# Side-chain preferences of a minibinder against 6-carboxy-5,6,7,8-tetrahydropterin synthase

The surface that the binder covers on 6-carboxy-5,6,7,8-tetrahydropterin synthase from Belnapia consists of short stretches of strand, the loops beside them and a small part of a helix. It combines alanines, histidines and a methionine with both acidic and basic side chains. The binder is a helical miniprotein of 68 residues. All structures here are computed, and every effect on binding is judged from the predicted interface rather than measured.

Target sequence: MMTIWAECTVSAAHRFADYDMHGHTYIVRVSIREAEDGFLNAETFRDELLRIRRGVDHRCLNDVLETPTMEELARWFARELRKERYDVTEVQISRPEGLGCRLVLAG

Starting binder: SELEEALDFYRNQDFESKADAAKIVGYLLYEQNGGKLIDIERIESTDTEEDAEELAEEAEEILEELNQ

Predicted complex (target, then binder):
């Protein structure tokens, strides 16, 4: 079984708990399973990821996500890419400051 | 307002990129006014610190007018 991945950045603001609005740049990596009887081009996948990213990039996450966290951002990407029929196996969200989360999806 | 909070965030932000912070302000302005006062192309063309400052100043002027 082969998986391919693409990365993008999301720069967004959020308020969480008692913190005033502040922002982070997130590194978003999405892995998808390649269809056995189909062909997936990594560049095409990356272009679609960049298009979907527009829904959260430069936004206040509180306006898009029920909870403005890295975990919910990962779930949002998984849901949006699955609407486009991608077989998402993993979404990883990280920050350059050295922390992140990984959503692993059962096949 | 959320726009007032976003402008304060821009002025005090610790992002590496002022352009990214300004775009956040621009998108909030866009959503608040249904795109009538600024469009997405104007926001997306913000690349430099000068562009960012121009966008933030425009947003401040619009906010002042809205608060009359």

Initially, the binder's first helix lies against target R15 and M21 to G23, and its loop residue F15 touches target S11, G23 and H24. Its second helix gathers around target H58. Each mutant is compared with the reference, meaning the best design so far, and its swaps are kept only if it becomes the new reference.

## The helices facing target R15 and H58

The first mutant combines E2->N, E5->G and L28->M, and its predicted binding goes down. Binder N2 relieves a like-charge approach to target D63 and hydrogen-bonds to target R15, while M28 settles against target M21. However, G5 has no side chain to maintain the salt bridge to R15, and it only grazes M21. That loss, perhaps with glycine's poor helix propensity, may outweigh the gains.

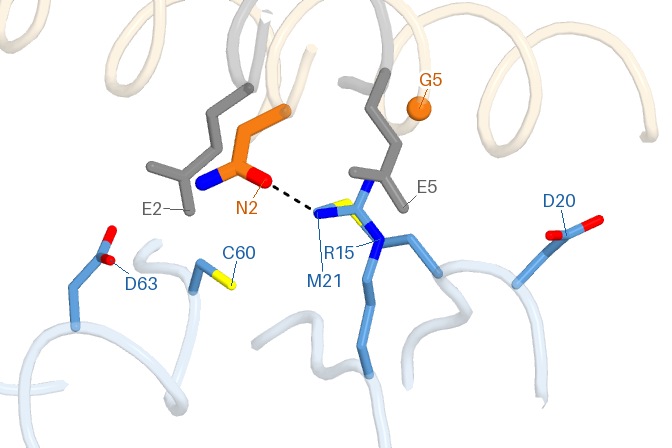
E2->N and E5->G near target R15, M21 and D63, with old side chains in gray, new ones in orange and target residues in blue. Each close-up shows one of several predicted models, with close polar atoms joined by dashes; the text counts only contacts that most of the models share.

Placed in the reference, D20->N, I24->A and Y27->M shift predicted binding very unfavorably. All three original residues touch target H58, with binder D20 also bonding to target S11, I24 covering A12 and A13, and Y27 reaching R59. The mutant cannot be placed reliably on the target. Lost nonpolar bulk at position 24 is a plausible cause, though it is not tested alone.

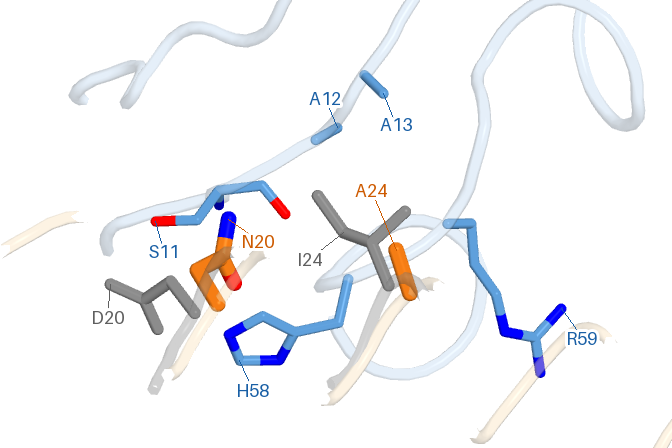
D20->N and I24->A, laid onto the earlier design's pose beside target S11, A12, A13 and H58.

Incorporating E5->Q, D20->Q and S45->F is expected to reduce affinity greatly. Again no dependable pose emerges. Binder Q5 lacks the charge that pairs with target R15, and Q20 may be too long to reproduce the hydrogen bonds to target S11 and H58. Binder S45 has no consistent contact to lose.

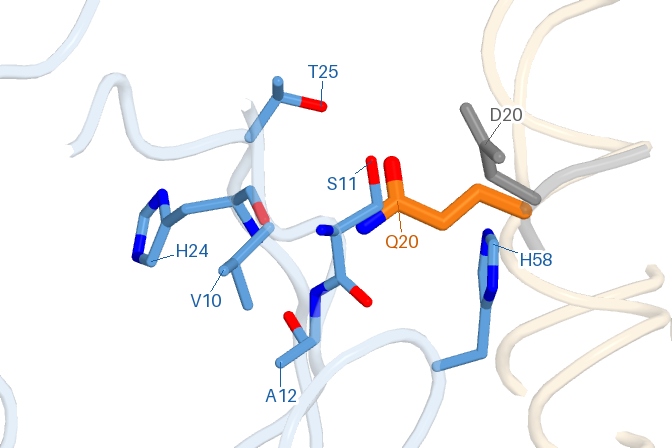
D20->Q, laid onto the earlier design's pose near target S11, T25 and H58.

Carrying D8->K, D20->N and E31->K, the binder is predicted to attach more firmly, and this mutant becomes the reference. Position 31 exchanges a salt bridge with target R59 for one with target D63, and K8 comes within slight reach of target D20. Both lysines thus face acidic groups, which may explain the gain. Binder N20 preserves the hydrogen bonds to target S11 and H58, so it is unlikely to explain the second mutant's decline by itself. Nearby, E2 replaces E5 in packing against target R15, and L28 meets target M21.

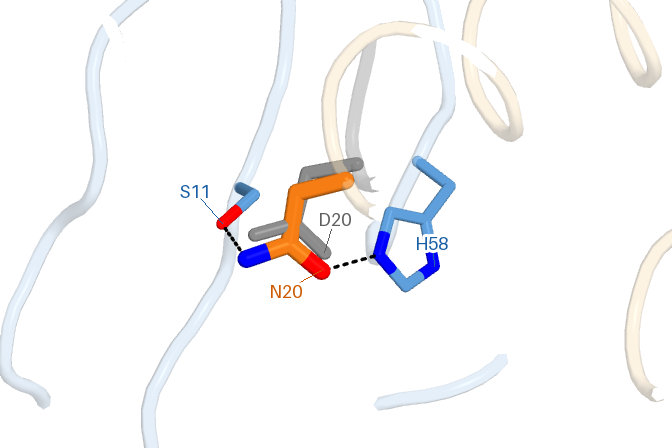
D20->N with target S11 and H58.

## The target strands and the neighboring H58 loop

With F15->V, Y27->R and E44->K, modelled binding falls sharply. The pose is uncertain, so only the old contacts offer clues. Valine may be too short to cover target G23 and H24 as F15 does, and R27 would bring positive charge toward target R59. Binder E44 only brushes target H58 in the reference.

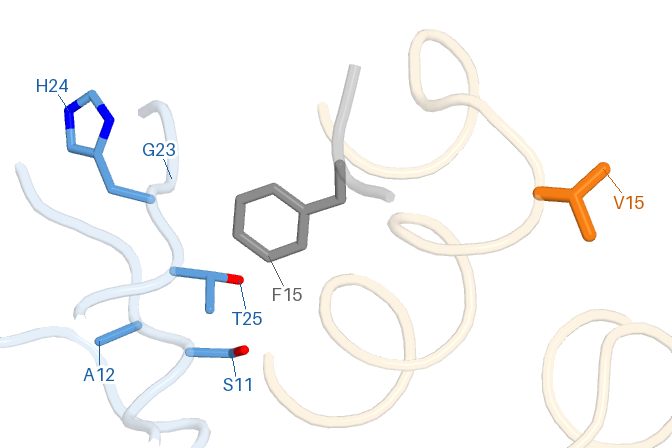
F15->V, laid onto the earlier design's pose beside target S11, G23 and H24.

Introducing F9->M, N20->D and Y27->N into the reference shifts computed binding favorably, and all three are carried forward. The flexible M9 reaches target A13, M21 and H22, whereas F9 lies on H22 and G23. N27 replaces tyrosine packing with a hydrogen bond to the backbone of target H58, and position 20 keeps its partners. The unchanged binder D14 now rests on target H22 and forms a backbone-to-backbone hydrogen bond with target G23. A closer fit along the strands may therefore compensate for packing lost at binder E2, L28 and K31.

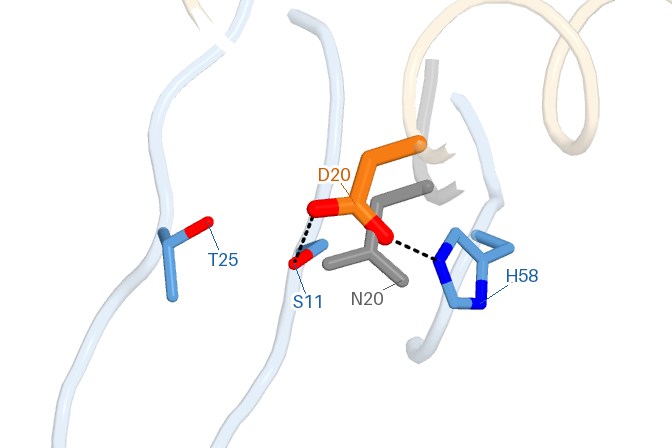
N20->D with target S11, T25 and H58.

## The binder's first helix and adjoining loop

Incorporating E2->Q, A6->V and D14->E lowers predicted affinity. Locally the changes look benign: Q2 touches target C60 and hydrogen-bonds to target D63, V6 meets target M21, and E14 retains the loop contacts. The cost may lie in losing the salt bridge that E2 makes with target R15 in this reference, along with the hydrogen bond from binder D20 to target S11.

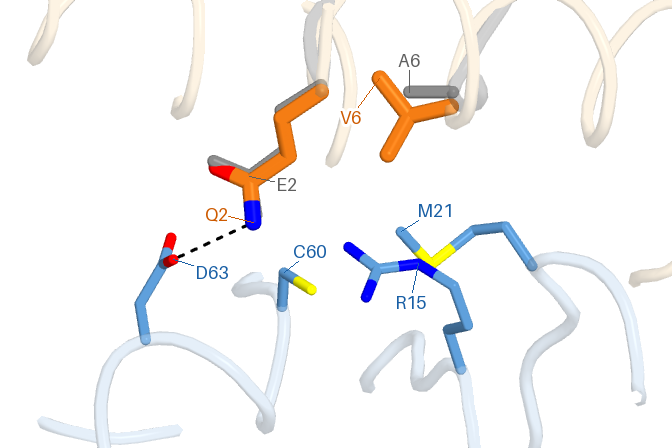
E2->Q and A6->V among target R15, M21, C60 and D63.

Bearing E2->L, E5->R and K23->R, the binder is expected to hold far less firmly. L2 finds nonpolar contact with target M21 and C60, and R23 lies against target H58 as the lysine does. But the acidic partners of target R15 are gone, and R5 puts a positive charge beside it. Turning attraction into repulsion is the likeliest explanation.

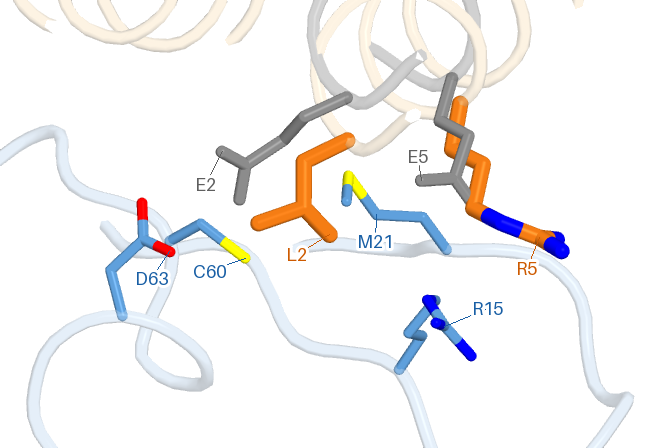
E2->L and E5->R among target R15, M21, C60 and D63.

Predicted binding drops steeply with E2->A, A6->E and D14->T. Binder A2 gives up the salt bridge to target R15, although E6 gains contact with target M21. T14 stays against target H22 but loses the backbone bond to G23, possibly because a beta-branched residue changes the loop's preferred shape.

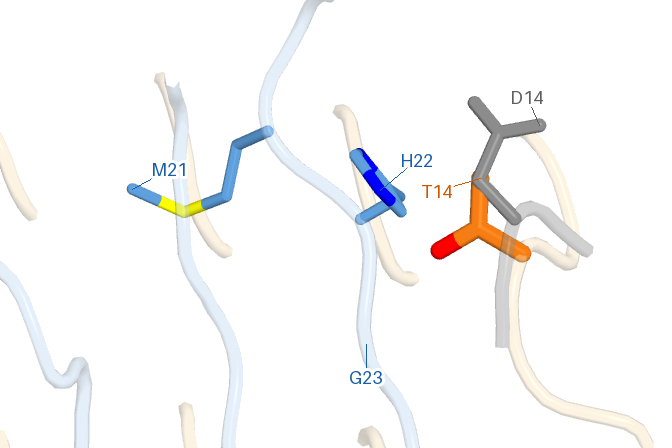
D14->T beside target M21, H22 and G23.

In the reference, E2->N, A6->K and F15->Y produce a large unfavorable shift in modelled binding. No trustworthy pose is available to explain it. The added hydroxyl may fit poorly where F15 meets target S11, G23 and H24, while the other swaps make the first helix less negative near target R15.

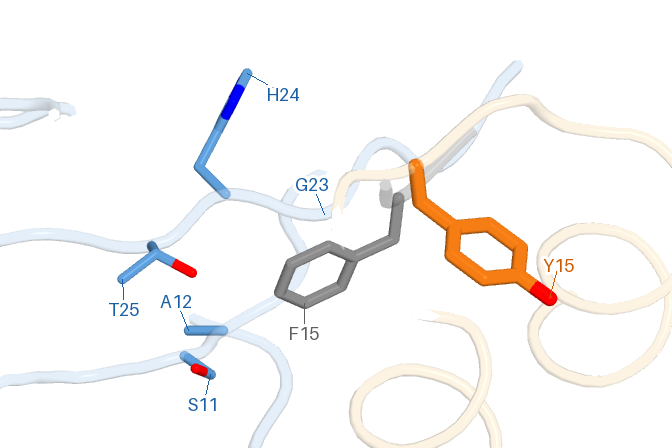
F15->Y beside target S11, G23 and H24.

Incorporating E5->D, D14->Y and T46->V is predicted to boost affinity, and the mutant becomes the reference. Y14 keeps the contact with target H22 and the backbone bond to G23 while extending onto target D20. Replacing an acid with a broad, neutral ring plausibly suits that acidic neighbor. The shorter D5 still pairs with target R15 and touches M21, although E2 loses its own bridge to R15. V46 makes no persistent contact, and the individual contributions remain unresolved.

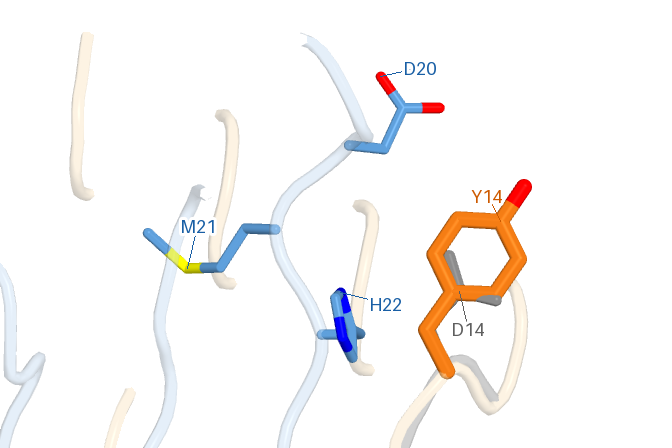
D14->Y beside target D20, M21 and H22.

Carrying E2->Q, K8->N and Y14->D, the binder is computed to attach less firmly. Q2 hydrogen-bonds to target D63, but N8 abandons the salt bridge that K8 now makes with target D20. Binder D14 also loses touch with that aspartate, despite keeping its backbone bond. Together these losses suggest that engaging target D20 is useful.

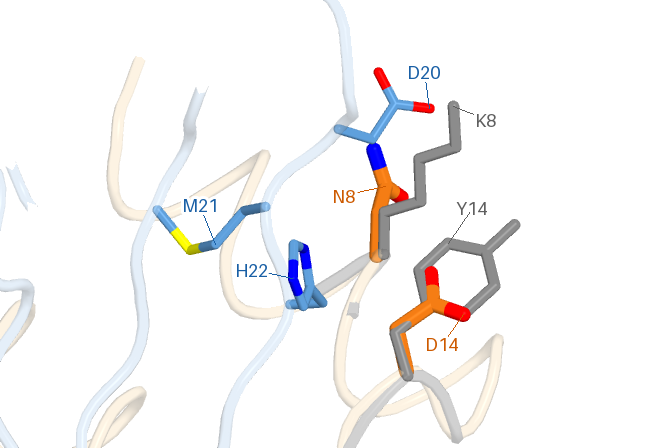
Y14->D and K8->N beside target D20, M21 and H22.

## The target segment from H58 to D63 and the M21 patch

With Y14->F, I24->Y and N27->Y, predicted binding goes down markedly. Y24 leaves target A12 and extends to R59 and C60, Y27 loses the backbone bond to target H58, and F14 retains only the bond to target G23. The whole binder moves, bringing F15 onto target A12 and A13 and breaking the salt bridges of binder D5 and K8. A large ring at position 24 may force this displacement, since Y27 is accommodated in earlier references.

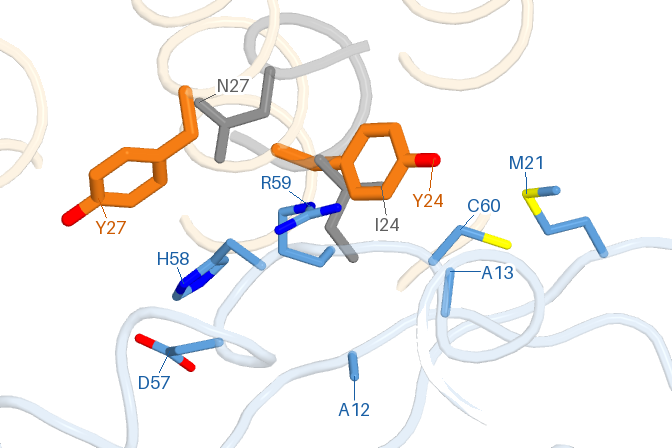
I24->Y and N27->Y among target A12, A13, H58, R59 and C60.

Placing D20->N, N27->D and K31->N in the reference shifts expected binding strongly for the worse. Binder N20 again preserves its contacts, which directs suspicion to the other swaps. D27 gains a salt bridge with target R59 but loses the bond to the H58 backbone, whose carbonyl could accept a hydrogen bond from an amide but not from a carboxylate. N31 forfeits the bridge to target D63.

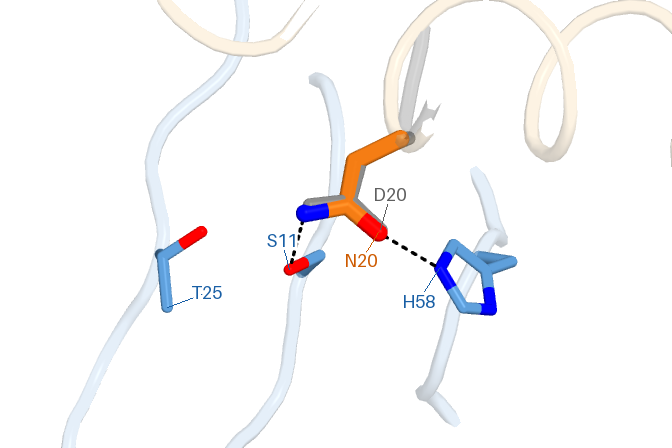
D20->N with target S11, T25 and H58.

Incorporating E2->I, M9->F and K31->E greatly reduces computed affinity. I2 only skims the target, F9 touches target G23 in place of A13, and E31 pairs with target R59 at the price of lying near the like-charged D63. Binder D5 and Y14 also slip off target M21 and D20, respectively. The result is consistent with a preference for methionine at 9 and lysine at 31, without separating them.

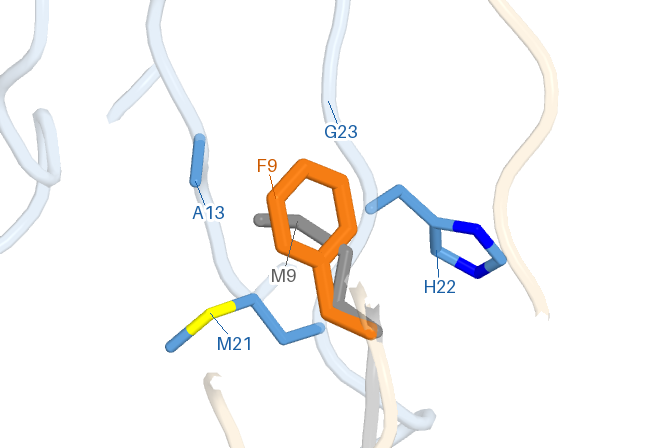
M9->F among target A13, M21, H22 and G23.

Bearing E2->Y, D5->F and N27->R, the binder is predicted to attach much less firmly. Its placement is too uncertain for new contacts to be read. The aromatic residues remove acidic groups near target R15, and R27 replaces the partner of the target H58 backbone with a charge that target R59 may repel.

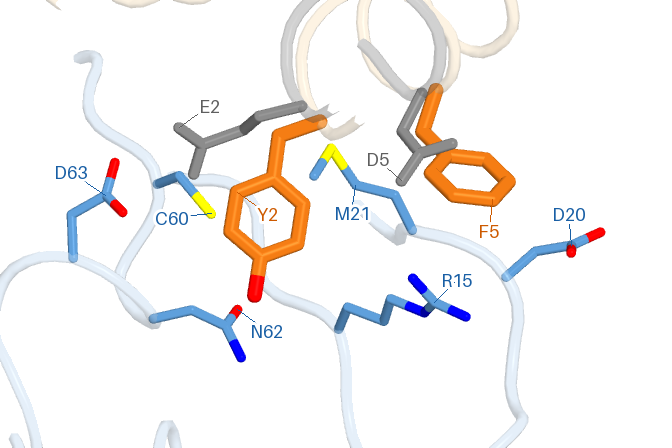
E2->Y and D5->F, laid onto the earlier design's pose near target R15, M21, C60 and D63.

## The interface as a whole

The best design is the reference established by E5->D, D14->Y and T46->V, which also retains D8->K, F9->M, Y27->N and E31->K. Its predicted binding is far better than that of the starting binder, and its interface is modelled with confidence.

Final binder: SELEDALKMYRNQYFESKADAAKIVGNLLYKQNGGKLIDIERIESVDTEEDAEELAEEAEEILEELNQ

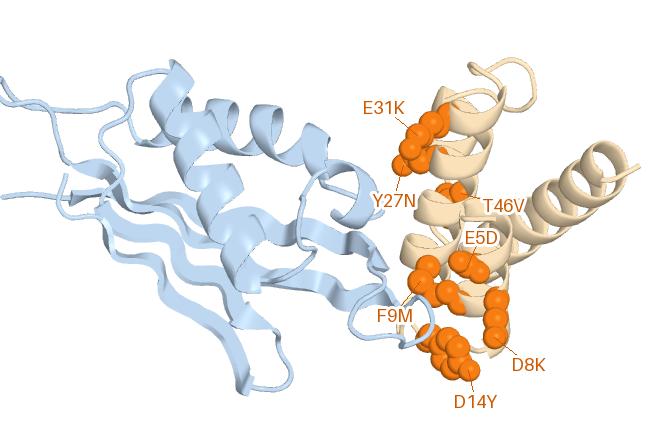
The final complex, with the target in pale blue, the binder in pale orange and side chains that differ from the start as orange spheres.

Because swaps always occur together, preferences at single positions are inferences. The predictions favor a nonpolar center, with flexible M9 against target A13, M21 and H22, F15 against target S11, G23 and H24, and medium-sized I24 over target A12 and A13. They also favor tyrosine at binder position 14, covering target D20 and H22 while its backbone bonds to G23. Around target H58, the binder does best with aspartate or asparagine at 20, a long side chain such as lysine at 23 and asparagine at 27.

At the edges, the predictions favor complementary charges: an acid at binder position 5 for target R15, and lysines at 8 and 31 for target D20 and D63. Binder E2 is worth retaining despite its proximity to D63, since every mutant replacing it fares worse. The changes to avoid, by the same predictions, are positive charge at binder positions 5 or 27, a much smaller or larger residue at 24, valine or tyrosine at 15, and pairing with target R59 at the expense of the H58 backbone or D63.